# Reading a helical minibinder's interface with a response regulator

The target, a response regulator from Pleurocapsa sp. PCC 7319 (possibly one domain of it): MINSILVVEDNEELQLLYKLVLELAGYQVATVNNEINILDFVEKIRPQLILMDTMMSGINGLQISRKIKENFDNRSLPVLLVSAINGIKDRQLADSKADSIIYKPFNPNDLTSQVKKLISH

The starting design, a 92-residue minibinder: MSAEEILERSLRRVREFLDENEEDAREMKEAFDEFEERLERRRRRRRRRGGRREELEDVKEAFVELLFFVAQGPGTKRLLRLLIEDIEEILR

The two are predicted to dock like this:
Amino acid sequence: MINSILVVEDNEELQLLYKLVLELAGYQVATVNNEINILDFVEKIRPQLILMDTMMSGINGLQISRKIKENFDNRSLPVLLVSAINGIKDRQLADSKADSIIYKPFNPNDLTSQVKKLISH
Amino acid sequence: MSAEEILERSLRRVREFLDENEEDAREMKEAFDEFEERLERRRRRRRRRGGRREELEDVKEAFVELLFFVAQGPGTKRLLRLLIEDIEEILR
Repeated sequence: MINSILVVEDNEELQLLYKLVLELAGYQVATVNNEINILDFVEKIRPQLILMDTMMSGINGLQISRKIKENFDNRSLPVLLVSAINGIKDRQLADSKADSIIYKPFNPNDLTSQVKKLISH
Repeated sequence: MSAEEILERSLRRVREFLDENEEDAREMKEAFDEFEERLERRRRRRRRRGGRREELEDVKEAFVELLFFVAQGPGTKRLLRLLIEDIEEILR
């Protein structure tokens, strides 16, 4: 079984980097860079995990996480947020309904370990 | 070029970028010094134990760590693109 991950990131270089790291770890990866397509991609791809960068220009990753979780079919779909350490407050994080968050700076093993933990749970 | 030679070129590119942008990248330059020292010690230890297959995987691992380091620094978008091209050559 191939585990698929949806990466939501508008920075092209970070998008390529996350894709590279996750593919080297054995995951199939799809990417999206704007809000309009994200919900459609979730339905089309039915990923096993969503990696969501909260620091995207013009896109509120916290609100998108909440919208994804408001759909009953997606309530068990893991959402892992990526943020700067001072980028969000505890209440904002709780309201997003995201399953976990990883704070920059992190190394590749931090990312792949969190992904493995969330997918296997 | 060998995977190790590509990695060494990429480390040199990062050093040159940091030297050219010292005023704006002082903290990153200090962190890169520590990164390079840690990387060198780890690679020396693994060479003593490992064979050729493990050497290539060690270079890939080191390169991915370098990419993450650069990606999280200020003003490094163009440098990161160059390094991504380098690792794509290794993976070919």

The site combines a helical stretch of the target with a nearby loop. The helical stretch offers acidic Glu12 and Glu13, then hydrophobic Leu16, Leu17, Leu20, Val21 and Leu24. The loop holds Pro105, Phe106 and Asn107, leading into Pro108. The binder's helix 2 lies against the loop, Pro108, Leu17 and Val21, while its helix 3 runs from the glutamates toward Leu20.

All structures and binding outcomes here are computational estimates, and none has been measured. Each round alters the current lead, initially the starting design, and is compared with it. Every change is in the binder.

## The two contact helices

Round 1: what does p.Phe68Trp/p.Lys77Asn/p.Leu91Glu do, spanning helices 2 and 3?

Result: The variant is predicted to bind more weakly. Trp68 keeps the phenylalanine's contacts with target Leu17, Val21 and Phe106 through Pro108, and adds Tyr18. However, binder Gln72 loses its hydrogen bond to the target's Phe106 backbone, perhaps displaced by the larger ring. Asn77 still rests on target Glu13 but lacks a complementary charge, and Glu91 puts an acid beside target Leu24. Any of these could contribute.

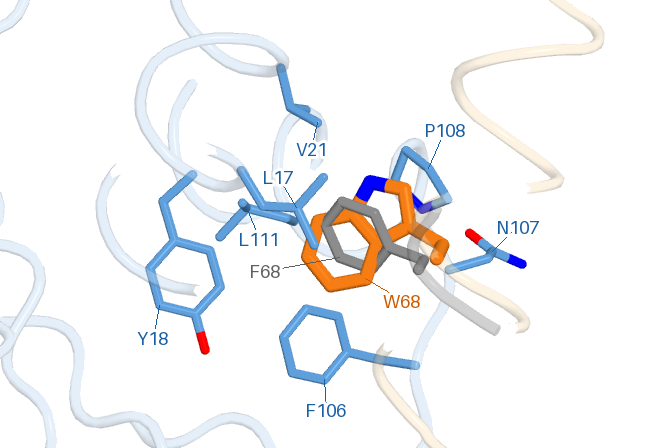
The p.Phe68Trp change, with the old side chain gray, the new one orange and target residues, including Leu17, Tyr18, Val21 and Phe106, blue. Dashes in these pictures mark polar contacts in a single prediction; the discussion ignores those that don't recur across predictions.

Round 2: how does p.Arg81Gln, in helix 3, affect binding?

Result: Predicted binding is weaker. Arg81 forms salt bridges with target Glu12 and Glu13, whereas Gln81 only packs against and hydrogen-bonds to Glu13. A neutral amide seems a poor substitute for a positive charge beside these acids.

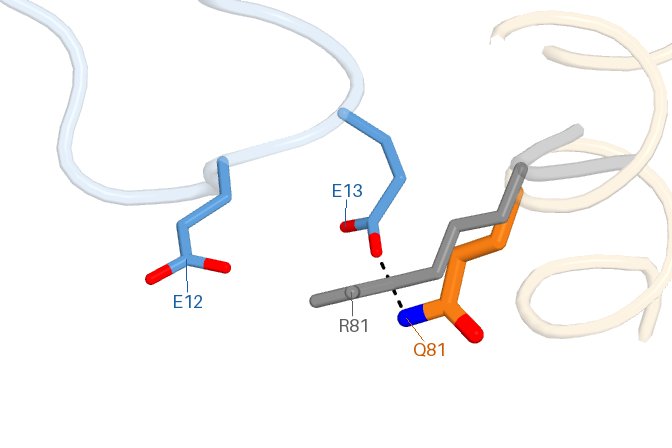
The p.Arg81Gln change beside target Glu12 and Glu13.

Round 3: what comes of exchanging one isomer for another with p.Ile84Leu?

Result: This design is predicted to bind more tightly and becomes the current lead. Both side chains lie against target Leu16, so the contacts do not explain the gain. Leucine branches farther from the backbone and favors helices more than isoleucine, which may improve the fit.

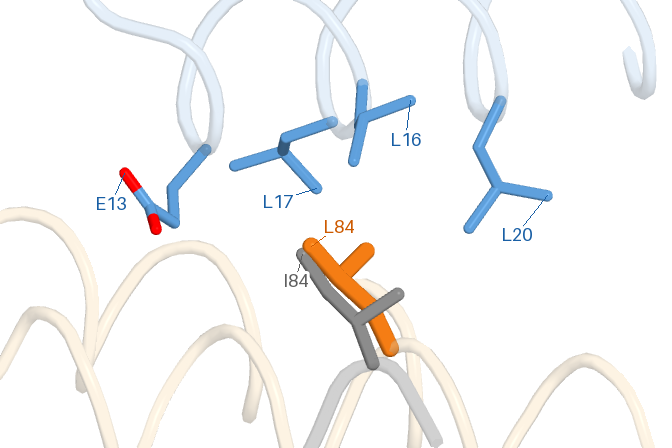
The p.Ile84Leu change among target Glu13, Leu16, Leu17 and Leu20.

Round 4: how does the binder fare with p.Leu67Val/p.Lys77Tyr/p.Arg81Ala?

Result: It is predicted to bind much more weakly, and no reliable bound arrangement emerges. In the current lead, Leu67 meets target Leu17, while Lys77 and Arg81 face the glutamates. Removing both positive charges probably hurts, in keeping with round 2, though the shorter Val67 may also matter.

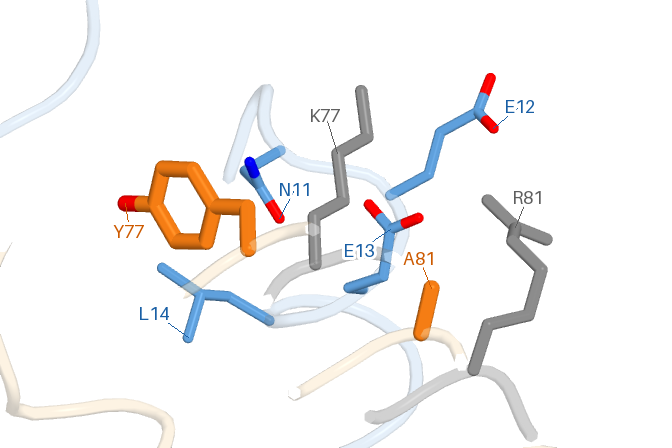
The p.Lys77Tyr/p.Arg81Ala changes near target Asn11, Glu12, Glu13 and Leu14.

Round 5: what happens when p.Ala71Gln lengthens a side chain on helix 2?

Result: The model has it binding more weakly. Ala71 only grazes target Leu14 and Leu17, while Gln71 presses against both. More contact need not help: a polar amide among leucines may give up water without finding a hydrogen-bond partner.

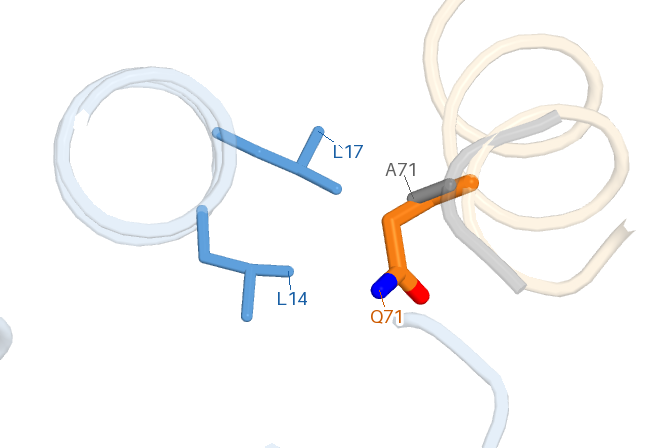
The p.Ala71Gln change next to target Leu14 and Leu17.

Round 6: where does p.Leu84Trp take the design?

Result: Toward much weaker predicted binding. Trp84 extends beyond target Leu16 to Leu17 and Leu20, but binder Arg81 loses its salt bridge to Glu12 and binder Ile87 comes away from Leu20. The bulky indole appears to gain its contacts at its neighbors' expense.

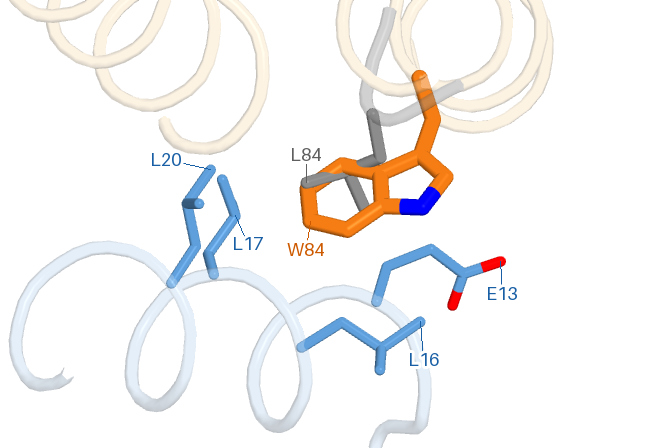
The p.Leu84Trp change among target Glu13, Leu16, Leu17 and Leu20.

## Helix 2 and the surface around the target's loop

Round 7: what follows when p.Val64Phe/p.Phe68Leu moves an aromatic ring one helical turn?

Result: The pair is predicted to bind far more weakly, with no dependable placement on the target. In the current lead, Val64 touches target Pro108, and Phe68 spans the space from Leu17 and Val21 to the loop. Leucine may underfill that space, or Phe64 may crowd its surroundings.

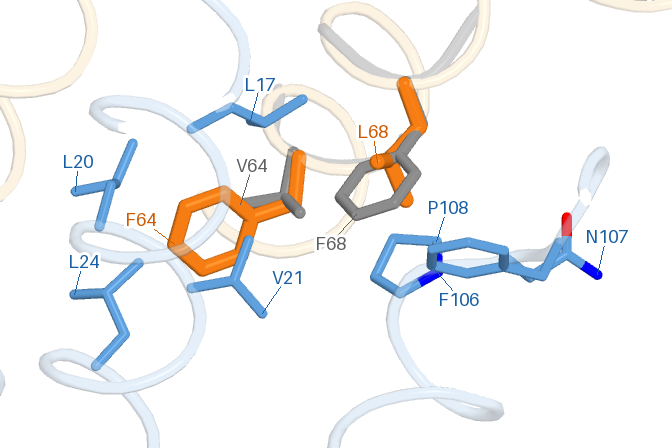
The p.Val64Phe/p.Phe68Leu variant laid onto the earlier design's pose, with target Leu17, Val21, Leu24, Phe106 and Pro108.

Round 8: what is the effect of installing valines with p.Phe68Val/p.Gln72Val?

Result: Computed binding is much weaker, and the complex cannot be modelled with confidence. Valine offers neither the broad ring of Phe68 nor the amide by which Gln72, lying on target Pro105, bonds to the Phe106 backbone. It also suits helices less well. The two changes cannot be weighed separately.

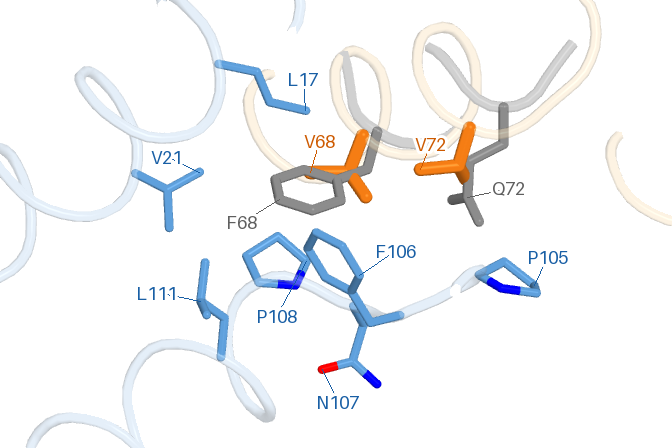
The p.Phe68Val/p.Gln72Val changes with target Leu17, Val21 and Pro105 through Pro108.

Round 9: how do the aliphatic replacements p.Gln72Leu/p.Lys77Val compare?

Result: They are predicted to make the design bind much more weakly, leaving its position uncertain. Leu72 cannot make the side-chain hydrogen bond to target Phe106, and Val77 removes a positive charge near Glu13. Either or both could be responsible.

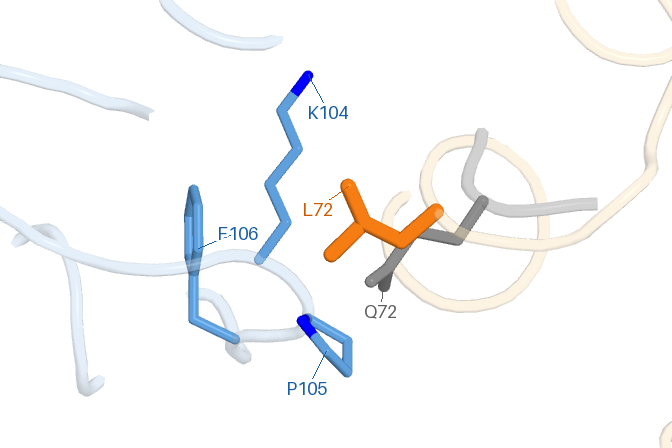
The p.Gln72Leu change beside target Lys104, Pro105 and Phe106.

## Along helix 3 and across to helix 2

Round 10: what does p.Leu80Pro mean for the complex?

Result: The variant is expected to bind far more weakly, and no convincing complex forms in the model. Leu80 ordinarily lies against target Glu13. Proline lacks the backbone NH that a helix needs for hydrogen bonding, so it probably distorts the segment that also carries binder Arg81 and Leu84.

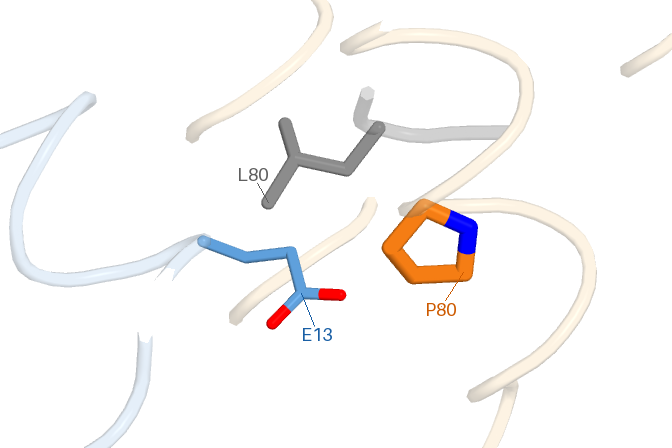
The p.Leu80Pro change near target Glu13.

Round 11: what if p.Glu65Ala/p.Lys77Ile removes opposite charges together?

Result: The design is predicted to bind more weakly. Ala65 only brushes target Pro108, against which the longer glutamate packs, and Ile77 loses the lysine's steady contact with Glu13. Both replacements seem to lack reach, although their shares of the loss are unknown.

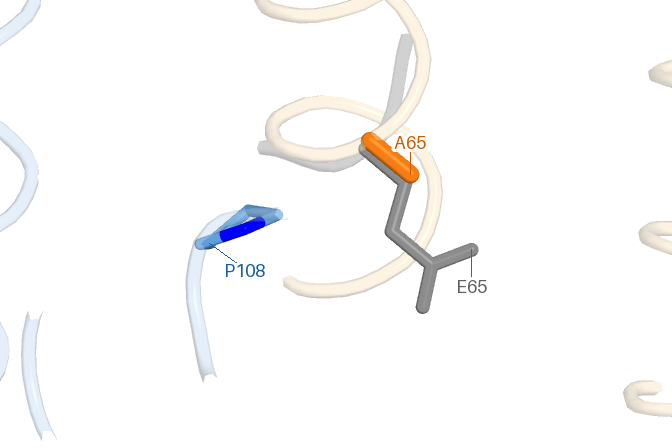
The p.Glu65Ala change beside target Pro108.

Round 12: how does p.Arg81Glu/p.Leu84Met/p.Ile87Val, on successive turns of helix 3, play out?

Result: Predicted binding falls sharply, with no trustworthy docking. Glu81 would set a negative charge against target Glu12 and Glu13, making repulsion a plausible cause. The flexible Met84 and smaller Val87 may also loosen the packing on target Leu16 and Leu20.

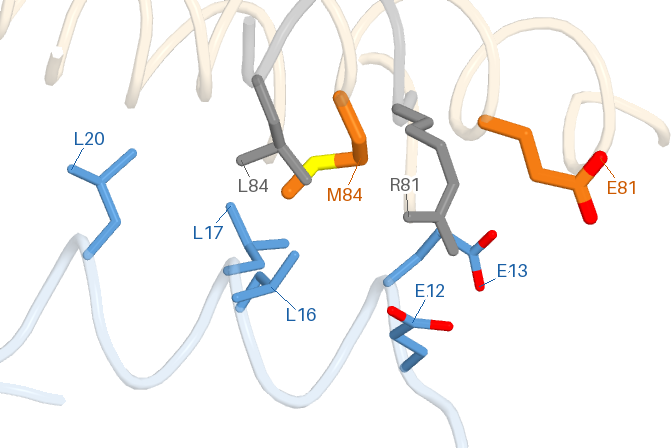
The p.Arg81Glu/p.Leu84Met changes with target Glu12, Glu13, Leu16, Leu17 and Leu20.

Round 13: what should we expect from p.Glu65Asp/p.Leu84Pro/p.Leu91Arg?

Result: This combination is modelled as binding much more weakly and has no well-defined bound position. Pro84 likely disrupts helix 3 where it meets target Leu16. Meanwhile, Asp65 shortens the side chain on target Pro108, and Arg91 replaces a leucine that, in the current lead, rests on target Leu24. No one change is isolated.

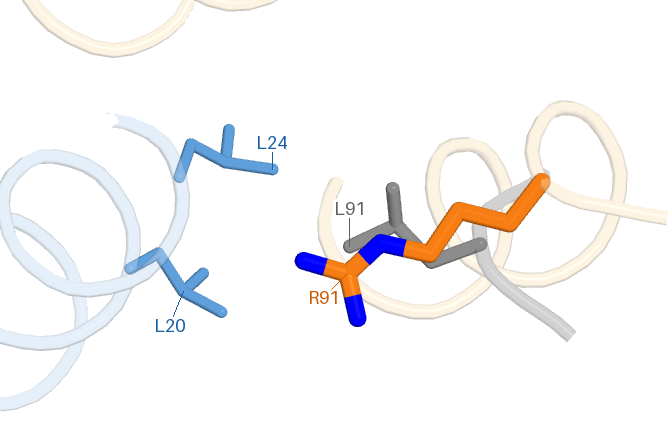
The p.Leu91Arg change near target Leu20 and Leu24.

Round 14: what do the conservative changes p.Val64Leu/p.Lys77Arg bring?

Result: They are predicted to make the design bind more tightly, and both enter the current lead. Leu64 keeps target Pro108 and also reaches Leu24. Arg77 stays against target Glu13, now with a salt bridge, and touches Asn11. Each plausibly helps by extending suitable chemistry toward the target, but the credit belongs to the pair.

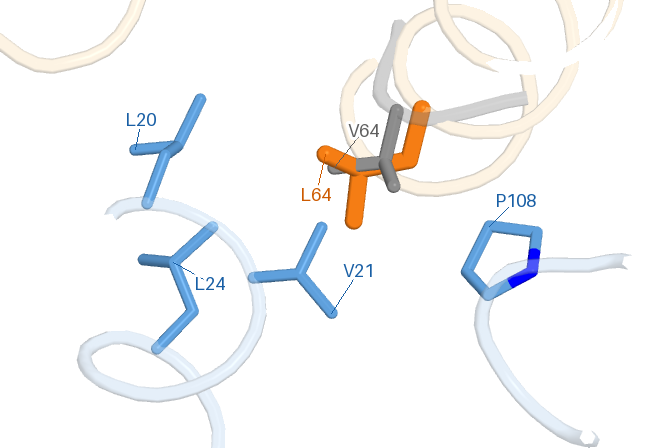
The p.Val64Leu change among target Leu20, Val21, Leu24 and Pro108.

## The interface rim and its surroundings

Round 15: what does shortening an acid on helix 3 with p.Glu85Asp do?

Result: Predicted binding is essentially unchanged, and the current lead keeps Glu85. Neither side chain makes steady contact with the target, and the charge is preserved, which probably accounts for the indifference.

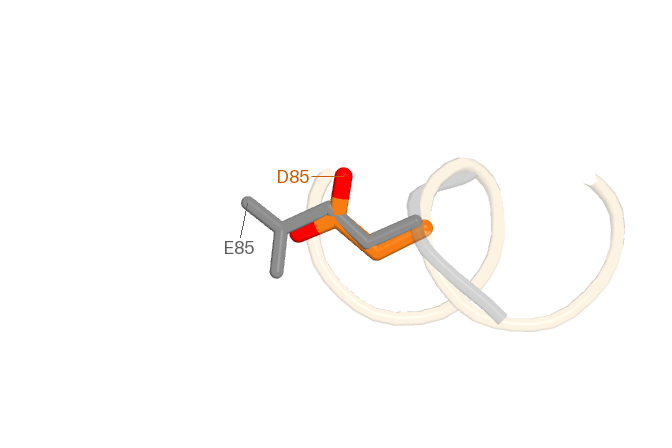
The p.Glu85Asp change, with no target residue close enough to be drawn.

Round 16: what is the outcome of p.Ala31Lys/p.Arg38Glu/p.Gln72Phe, across helices 1 and 2?

Result: The variant is predicted to bind more tightly and takes over as the current lead with all three changes. Phe72 gives up the glutamine's hydrogen bond but lies against target Lys104, Pro105 and Phe106. A flat ring may cover this surface better than the leucine or valine of rounds 8 and 9, though those also came with other changes. Binder Arg77 loses its contact with target Asn11. Positions 31 and 38 make no steady target contact before or after, so Phe72 is the likeliest contributor, but indirect effects from helix 1 remain possible.

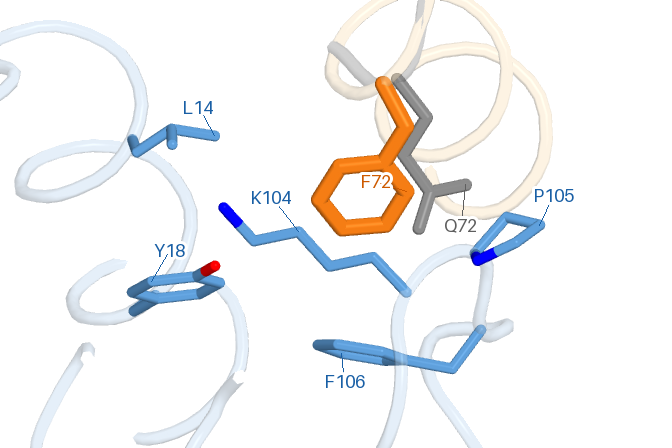
The p.Gln72Phe change with target Leu14, Tyr18, Lys104, Pro105 and Phe106.

## What this target wants from a binder

The best design overall carries p.Ala31Lys/p.Arg38Glu/p.Val64Leu/p.Gln72Phe/p.Lys77Arg/p.Ile84Leu. It is predicted to bind far more tightly than the starting design, with a confidently modelled interface.

Its sequence: MSAEEILERSLRRVREFLDENEEDAREMKEKFDEFEEELERRRRRRRRRGGRREELEDVKEAFLELLFFVAFGPGTRRLLRLLLEDIEEILR

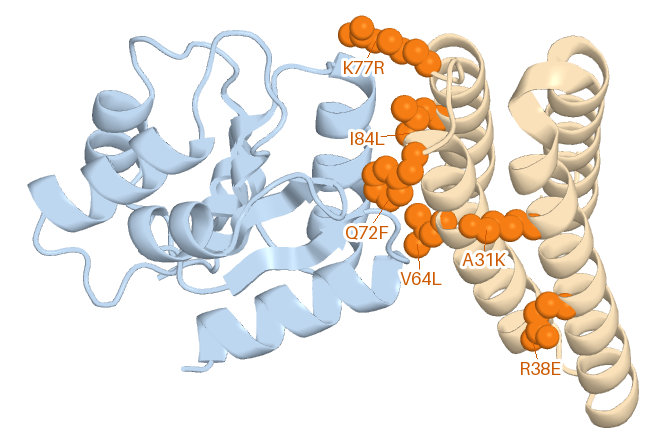
The whole final complex, with the target pale blue, the binder pale orange and side chains that differ from the start as orange spheres.

On binder helix 2, the predictions favor aromatic rings facing the target's loop: Phe68 bridging to Leu17 and Val21, and Phe72 along Lys104 to Phe106. Around them, Leu64 reaches target Leu24 and Pro108, Glu65 lends its length to Pro108, and Leu67 covers Leu17. These preferences come from combined changes and are therefore tentative.

On helix 3, they favor positive charge opposite target Glu12 and Glu13, most clearly Arg81, with Arg77 alongside and Leu80 packed on Glu13. Farther along, they favor medium-sized aliphatic side chains: Leu84 on target Leu16 and Leu17, Ile87 on Leu20, and Leu91 on Leu24.

The predictions argue against proline within helix 3, loss of positive charge at 77 or 81, tryptophan at 84 and glutamine in place of the small Ala71. Designs that replace Phe68 or put a charge at 91 also fare worse, though always alongside other changes. Added contact appears useful only when the side chain matches the target's chemistry and leaves its neighbors room.